# Swap by swap: a nanobody against a DUF4404 family protein

The target, a DUF4404 family protein from Oceanospirillaceae (possibly one domain of it): MPKQTLKNALSELKESIESDDLKDTTQVEDLAERIEHQLEYKDVSDWDEDLITELEQQVIEFEEQHPMISGALKSIVNALQSIGV

The starting nanobody, numbered sequentially along its chain: QVQLQESGGGLVQAGGSLRLSCAASERIYEDHQEGWFRQGPGKEREFAAAIRMTLGRRYYADSVKGRFTISRDNDKNTVYLQMNSLKPDDTAVYYCAAYYYGPSPSSYPLFLTIYWGQGTQVTVSS

Structure prediction before any mutation:
């Protein structure tokens, strides 16, 4: 199911953050929490339209130095696109 | 190929202002973001500000909200970053970037197209 794919991608992100020993992942964690909340409590039509845009900013931020985190963020973007966001 | 040219960097006293410009050599037709990332001495690169071009929505990192304003001039293919109330912690190389996911029938949809400027130094003295 598309929503299960998103849950799997979010789990991948959390594992990548734990593995990378970073101190400042607050923005990424906040985005992940917002996505989880909308997945639990909202219809897709009511989801925050800024999610992919904000995720792209984080992909760019981590792309050069933290490829595991940026890869997990790309997986989340792909899962959101497949849901129709 | 799109080329981004930054200008406006320099040395300024704390509390001062600077305006950065990022001129694109040609229009990007895909819906995309243009914005600024910065890298301070001994720090990792961080997001500062961006504009989503189709709807014109603006985004800021918490560290710059209320002090920095991003804007655009579509006629000149130029994006501006107005930086007010500058602090020594704002000292960094500021990189202009333009980015979007491009369509690619043969690749994973995570293919991100990124254009970078060369960077412009901003130094804020006490």
């Amino acid at each position: 199911m598309p929503k299960q794919t998103l849950k799997n991608a979010l789990s991948e992100l959390k594992e990548s953050i734990e593995s990378d020993d970073l101190k400042d992942t607050t923005q990424v964690e906040d985005l992940a929490e917002r996505i989880e909340h909308q997945l639990e409590y909202k219809d897709v039509s009511d989801w925050d339209e800024d999610l992919i845009t904000e995720l792209e900013q984080q992909v760019i931020e981590f792309e050069e130095q933290h490829p595991m985190i940026s890869g997990a963020l790309k997986s989340i973007v792909n899962a959101l696109q497949s849901i129709g966001v | 190929q799109v080329q981004l040219q930054e200008s406006g960097g320099g040395l300024v006293q704390a509390g001062g202002s600077l305006r950065l410009s990022c001129a694109a050599s040609e229009r990007i037709y895909e819906d995309h973001q243009e914005g600024w990332f910065r890298q301070g001495p001994g720090k990792e690169r961080e997001f500062a500000a961006a504009i989503r071009m189709t709807l014109g929505r603006r985004y800021y990192a918490d560290s710059v909200k209320g002090r920095f304003t991003i804007s655009r001039d579509n006629d000149k293919n130029t994006v501006y970053l107005q930086m007010n109330s500058l602090k020594p912690d704002d000292t960094a190389v500021y990189y202009c970037a333009a980015y979007y996911y491009g369509p690619s029938p043969s690749s994973y949809p995570l293919f991100l197209t990124i254009y970078w400027g060369q960077g412009t130094q901003v130094t804020v003295s006490s």

Every structure and binding outcome here is a computational prediction, not a measurement.

## Step 1: p.Gln33Ala + p.Arg57Tyr + p.Tyr99Ala

The nanobody's Gln33 (CDR1) hydrogen-bonds to the target's Thr53 backbone, Glu56 and Gln57. Arg57 (CDR2) forms a salt bridge with target Asp50, and Tyr99 (CDR3) rests against target Glu56 and Ile60. Are these swaps likely to harm binding?

Prediction: Yes, severely. No reliable pose emerges. Hydrogen bonds, a charge pair and an aromatic surface are removed together, so their costs cannot be separated.

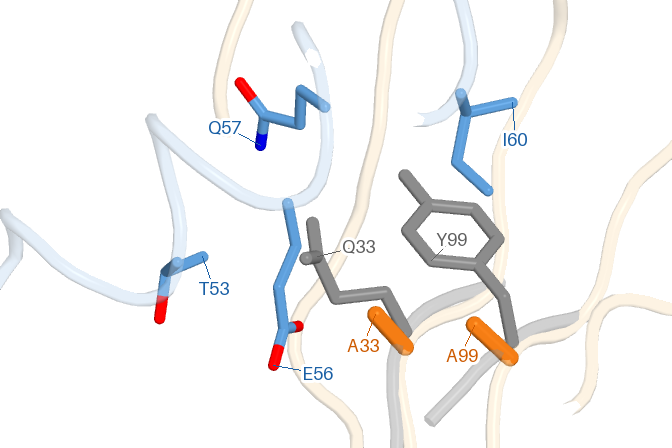
p.Gln33Ala + p.Tyr99Ala overlaid on the earlier pose, with old side chains gray, new ones orange, and target Thr53, Glu56, Gln57 and Ile60 blue. Only one of the repeated predictions is pictured each time, with dashes for its possible hydrogen bonds; a bond that most other predictions lack is treated as absent in the text.

## Step 2: p.Gln33Ala + p.Leu110Glu

The same Gln33 swap accompanies one at Leu110 (CDR3), which leans on target Lys74. Does the variant gain or lose affinity?

Prediction: It loses a great deal, and its placement is uncertain. Glutamate could in principle pair with lysine, but any such benefit seems outweighed by lost hydrogen bonds or hydrophobic packing.

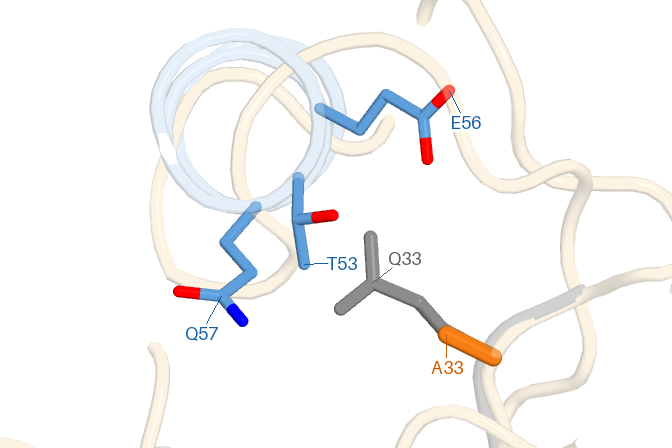
p.Gln33Ala overlaid on the earlier pose, beside target Thr53, Glu56 and Gln57.

## Step 3: p.Tyr101Trp + p.Tyr108Gly + p.Pro109Gly

In CDR3, Tyr101 contacts target Glu56 and Val77, while Tyr108 grazes target Asn78 and Pro109 sits against it. Statement: these swaps would impair recognition. True?

Prediction: Not true; recognition improves, and this becomes the running best. Trp101 keeps both contacts, reaches target Lys74 and hydrogen-bonds to Glu56. Neither glycine holds a steady contact. The larger ring may help, as may a more flexible loop.

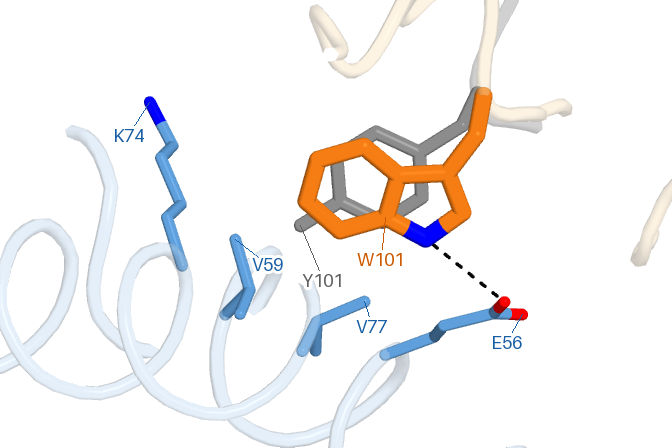
p.Tyr101Trp with target Glu56, Val59, Lys74 and Val77.

## Step 4: p.Tyr99Arg

The nanobody's Tyr99 lies against target Glu56 and Ile60. Would arginine bind better or worse than the running best?

Prediction: Far worse, with no dependable pose. Despite the nearby glutamate, a flexible, charged side chain is probably a poor replacement for a ring covering hydrophobic Ile60.

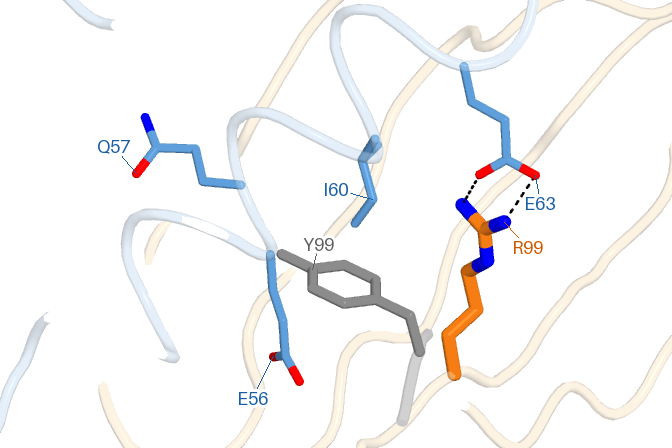
p.Tyr99Arg with target Glu56, Gln57, Ile60 and Glu63.

## Step 5: p.Tyr99Phe + p.Ile114Asp

Tyr99 and Ile114, both in CDR3, share target Ile60 as a packing partner. Is this pair likely to be harmful?

Prediction: Yes, very. The model cannot settle on a complex. Phenylalanine preserves the ring, so the likelier culprit is aspartate, which would put a negative charge against a nonpolar patch on an acidic helix.

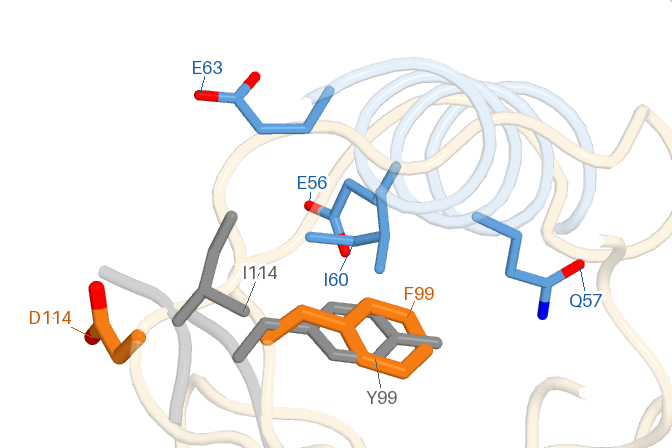
p.Tyr99Phe + p.Ile114Asp overlaid on the earlier pose, beside target Glu56, Gln57, Ile60 and Glu63.

## Step 6: p.Arg52Thr

Arg52 (CDR2) hydrogen-bonds to target Thr53 and forms a salt bridge with target Glu56. Does threonine gain or lose affinity?

Prediction: It loses heavily, leaving no trustworthy pose. Short and neutral, threonine probably lacks the reach for these partners and cannot offset the helix's negative charge.

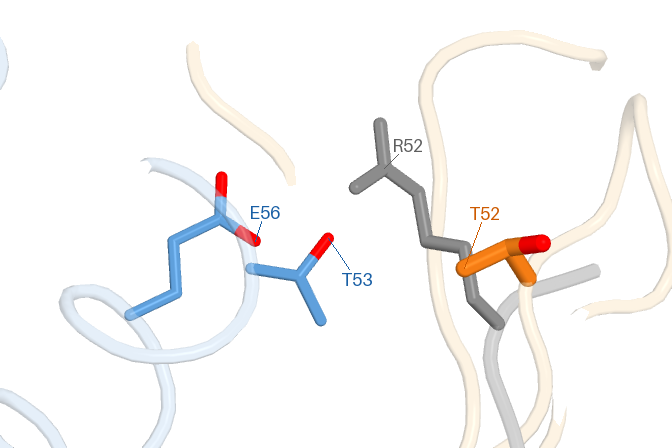
p.Arg52Thr with target Thr53 and Glu56.

## Step 7: p.Tyr59Lys

Tyr59 (CDR2) hydrogen-bonds to target Asp50 and packs against Asp50, Thr53 and Gln57. Statement: lysine would impair recognition. True?

Prediction: True, and greatly; no convincing complex appears. Lysine complements aspartate in charge, but presumably cannot reproduce a broad ring with a precisely placed hydroxyl.

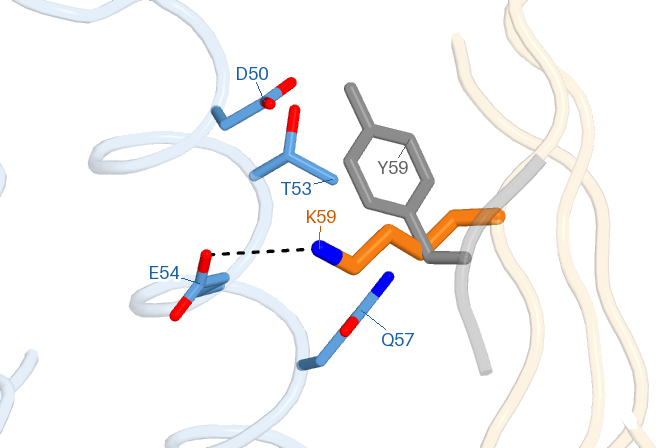
p.Tyr59Lys with target Asp50, Thr53, Glu54 and Gln57.

## Step 8: p.Tyr99Phe + p.Leu110Asp

Tyr99 still contacts target Glu56 and Ile60. Leu110 now touches target Gln81, and its backbone hydrogen-bonds to target Asn78. Would this variant bind better or worse than the running best?

Prediction: Much worse, with the pose unresolved. Both variants with an acid at 110 have fared badly, suggesting that it suits this acidic target poorly, though neither swap was made alone.

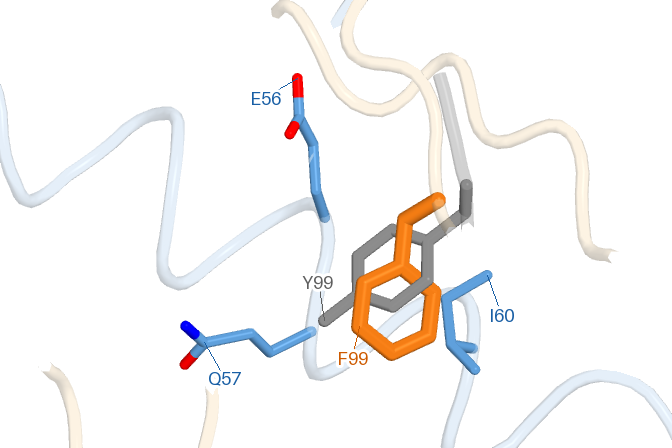
p.Tyr99Phe overlaid on the earlier pose, beside target Glu56, Gln57 and Ile60.

## Step 9: p.Tyr59Leu

This swap replaces the tyrosine that bonds to target Asp50 and covers Thr53 and Gln57. Is it likely to be harmful?

Prediction: Yes, binding weakens. Leu59 packs against target Thr53 and Glu54 but loses Asp50 and Gln57. The nanobody's Gln33 and Arg52 also lose their hydrogen bonds to Thr53, so tyrosine may help position its neighbors.

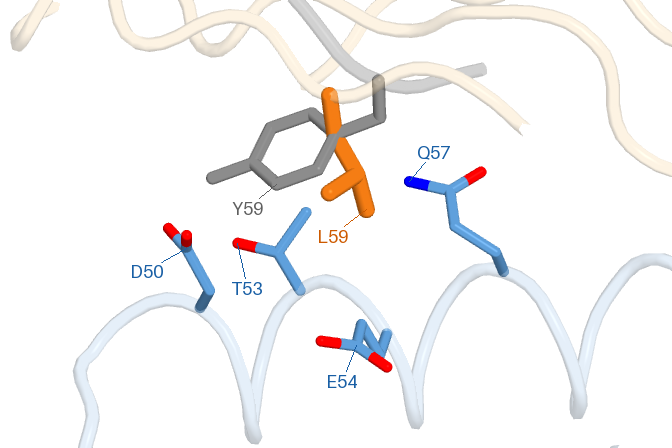
p.Tyr59Leu with target Asp50, Thr53, Glu54 and Gln57.

## Step 10: p.Arg57Tyr + p.Tyr99Lys

The nanobody's Arg57 pairs with target Asp50, while Tyr99 meets target Glu56 and Ile60. Does the variant gain or lose affinity?

Prediction: It loses a lot, and no clear binding mode remains. Ring and charge trade places, probably sacrificing a salt bridge at one site and hydrophobic cover at the other.

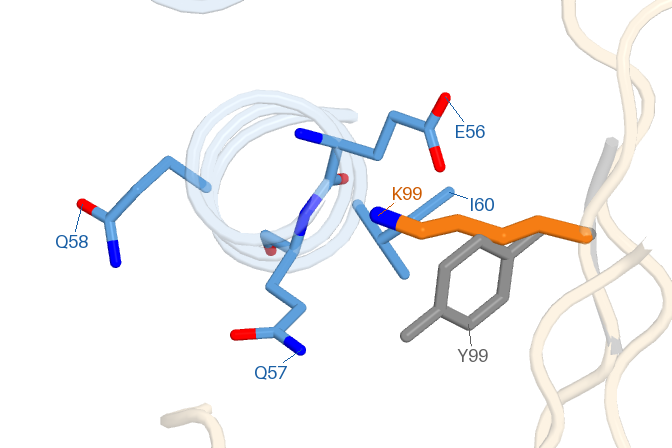
p.Tyr99Lys overlaid on the earlier pose, beside target Glu56, Gln57, Gln58 and Ile60.

## Step 11: p.Trp101Ser + p.Leu110Tyr

Trp101 hydrogen-bonds to target Glu56 and also touches Lys74 and Val77. Leu110 contacts target Gln81 and, through its backbone, Asn78. Statement: these swaps would impair recognition. True?

Prediction: Not true; recognition improves, giving a new running best. Ser101 bonds to Glu56 through both side chain and backbone. Tyr110 keeps the Asn78 bond and takes over Lys74 and Val77, while framework Arg45 gains a backbone bond to target Lys23. The swaps may cooperate, with serine vacating space for tyrosine.

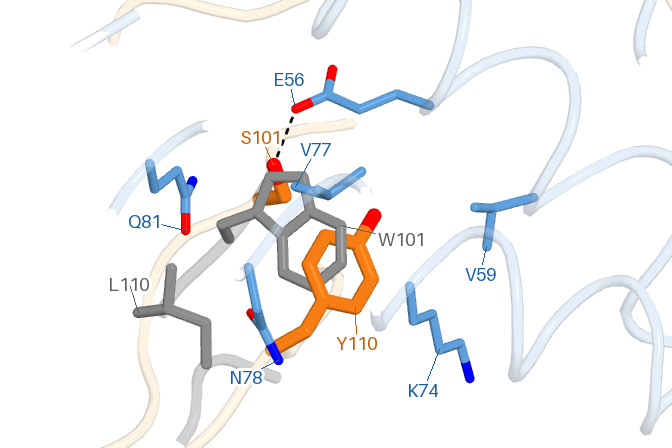
p.Trp101Ser + p.Leu110Tyr with target Glu56, Val59, Lys74, Val77, Asn78 and Gln81.

## Step 12: p.Arg52Tyr + p.Ile114Val

In the running best, Arg52 rests on target Thr53 and Ile114 on target Ile60. Would this variant bind better or worse?

Prediction: Far worse, without a credible pose. Losing arginine's charge may matter, as step 6 suggests, and the shorter valine may also loosen the packing around Ile60.

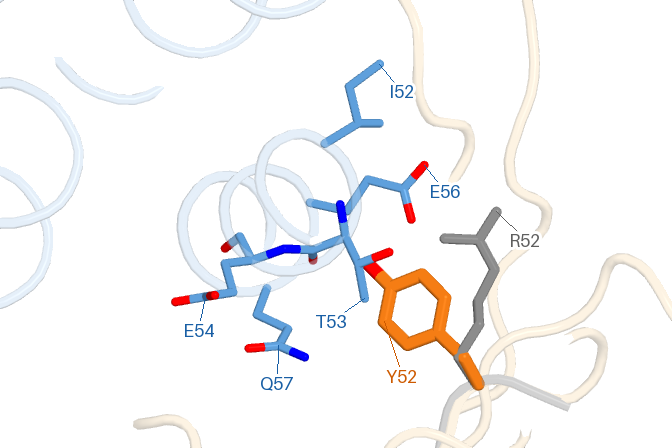
p.Arg52Tyr overlaid on the earlier pose, beside target Ile52, Thr53, Glu54, Glu56 and Gln57.

## Step 13: p.Gln33Asn + p.Arg57Ala + p.Gly109Gln

Gln33 bonds to the target's Thr53 backbone, Glu56 and Gln57. Arg57 pairs with target Glu49 and Asp50, and Gly109 brushes target Asn78. Are these swaps likely to be harmful?

Prediction: Yes, strongly. Asn33, one carbon shorter, retains only the Glu56 bond. Ala57 has no lasting contact, and Gln109 still only skims Asn78. The lost polar interactions at 33 and 57 are the probable cause.

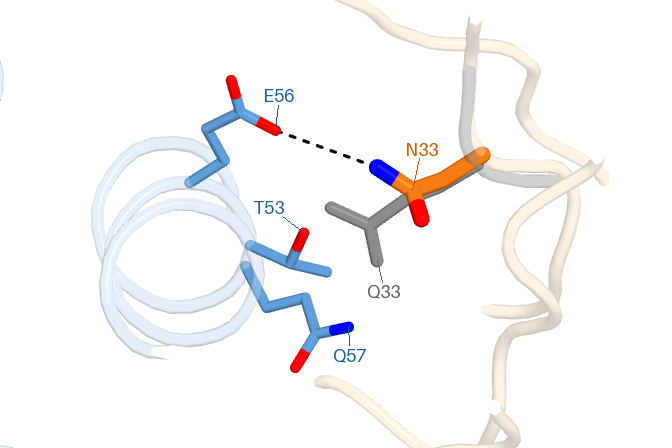
p.Gln33Asn with target Thr53, Glu56 and Gln57.

## Step 14: p.Tyr99Asp + p.Gly102Ser

In CDR3, Tyr99 sits against target Ile60 and Gly102 makes glancing contact with target Gln81. Does the variant gain or lose affinity?

Prediction: It loses sharply and cannot be placed reliably. Aspartate likely uncovers Ile60 and repels nearby Glu56; serine's contribution is unknown.

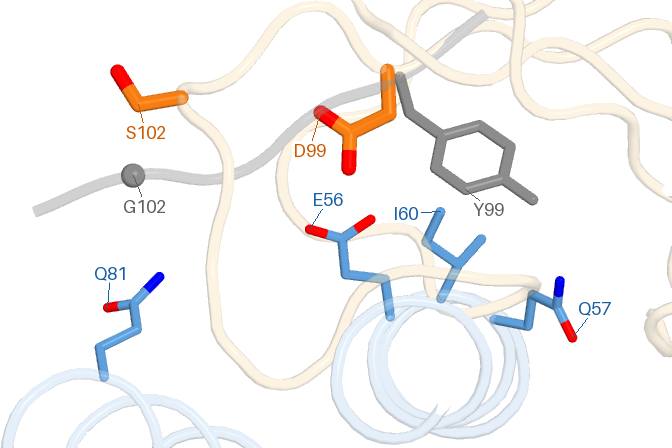
p.Tyr99Asp + p.Gly102Ser overlaid on the earlier pose, beside target Glu56, Gln57, Ile60 and Gln81.

## Step 15: p.Tyr59Phe + p.Ser101Gly

Tyr59 hydrogen-bonds to target Asp50 and lies across Thr53, Glu54 and Gln57, while Ser101 bonds to target Glu56. Statement: these swaps would impair recognition. True?

Prediction: True, drastically, with no well-defined complex. Each swap removes a hydroxyl that faces an acidic residue, and either loss could be responsible.

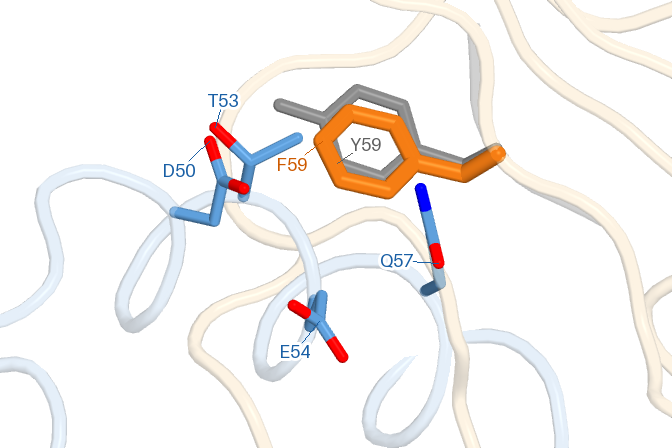
p.Tyr59Phe overlaid on the earlier pose, beside target Asp50, Thr53, Glu54 and Gln57.

## Step 16: p.Tyr99Phe

Tyr99 contacts target Ile60. Would phenylalanine alone bind better or worse than the running best?

Prediction: Better, and the swap is kept. Phe99 packs against target Glu56, Gln57 and Ile60, and the nanobody's Gln33 adds packing on Gln57. In exchange, framework Phe47 loses its backbone bond to target Glu61, and framework Glu46 comes close to that like charge.

The ring probably seats better without its hydroxyl. This points toward the aspartates as the trouble in steps 5 and 8, although those used an earlier running best.

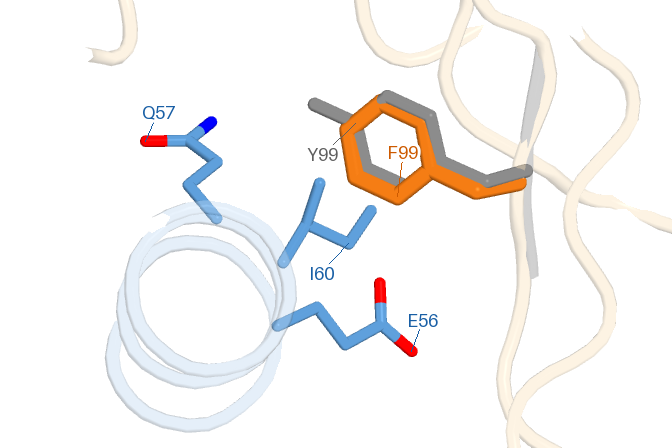
p.Tyr99Phe with target Glu56, Gln57 and Ile60.

## The resulting design

The overall best comes from step 16 and carries p.Tyr99Phe + p.Tyr101Ser + p.Tyr108Gly + p.Pro109Gly + p.Leu110Tyr. It is predicted to bind far better than the start, with moderate confidence in the modelled interface.

Its sequence: QVQLQESGGGLVQAGGSLRLSCAASERIYEDHQEGWFRQGPGKEREFAAAIRMTLGRRYYADSVKGRFTISRDNDKNTVYLQMNSLKPDDTAVYYCAAFYSGPSPSSGGYFLTIYWGQGTQVTVSS

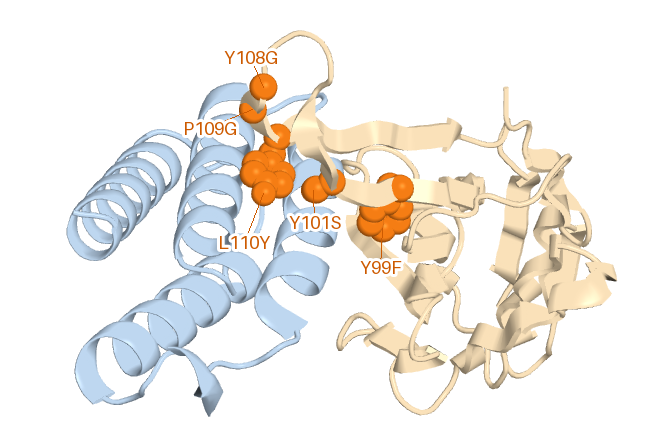
The final complex, with the target pale blue, the nanobody pale orange and side chains that differ from the start as orange spheres.

## What this target wants

The predictions favor nonpolar cover for target Ile60, supplied by the nanobody's Phe37, Phe99, Leu112, Ile114 and Trp116. Position 99 does best with an aromatic ring, preferably phenylalanine.

Along the acidic helix, they favor keeping the nanobody's polar side chains: Gln33 for target Thr53, Glu56 and Gln57, Arg52 for Thr53 and Glu56, and Arg57 and Tyr59 for Asp50. In CDR3, a small hydrogen-bonding Ser101 works well together with an aromatic Tyr110, which ends up against target Asn78 and Gln81. Positions 108 and 109 tolerate glycine.

The predictions argue against charge at 99, replacing Arg52 or Tyr59 and, on the weaker evidence of combined swaps, shortening Gln33 or Arg57 or placing acids at 110 or 114. Even on this acidic target, a positive charge is predicted to be a poor trade for a well-placed ring.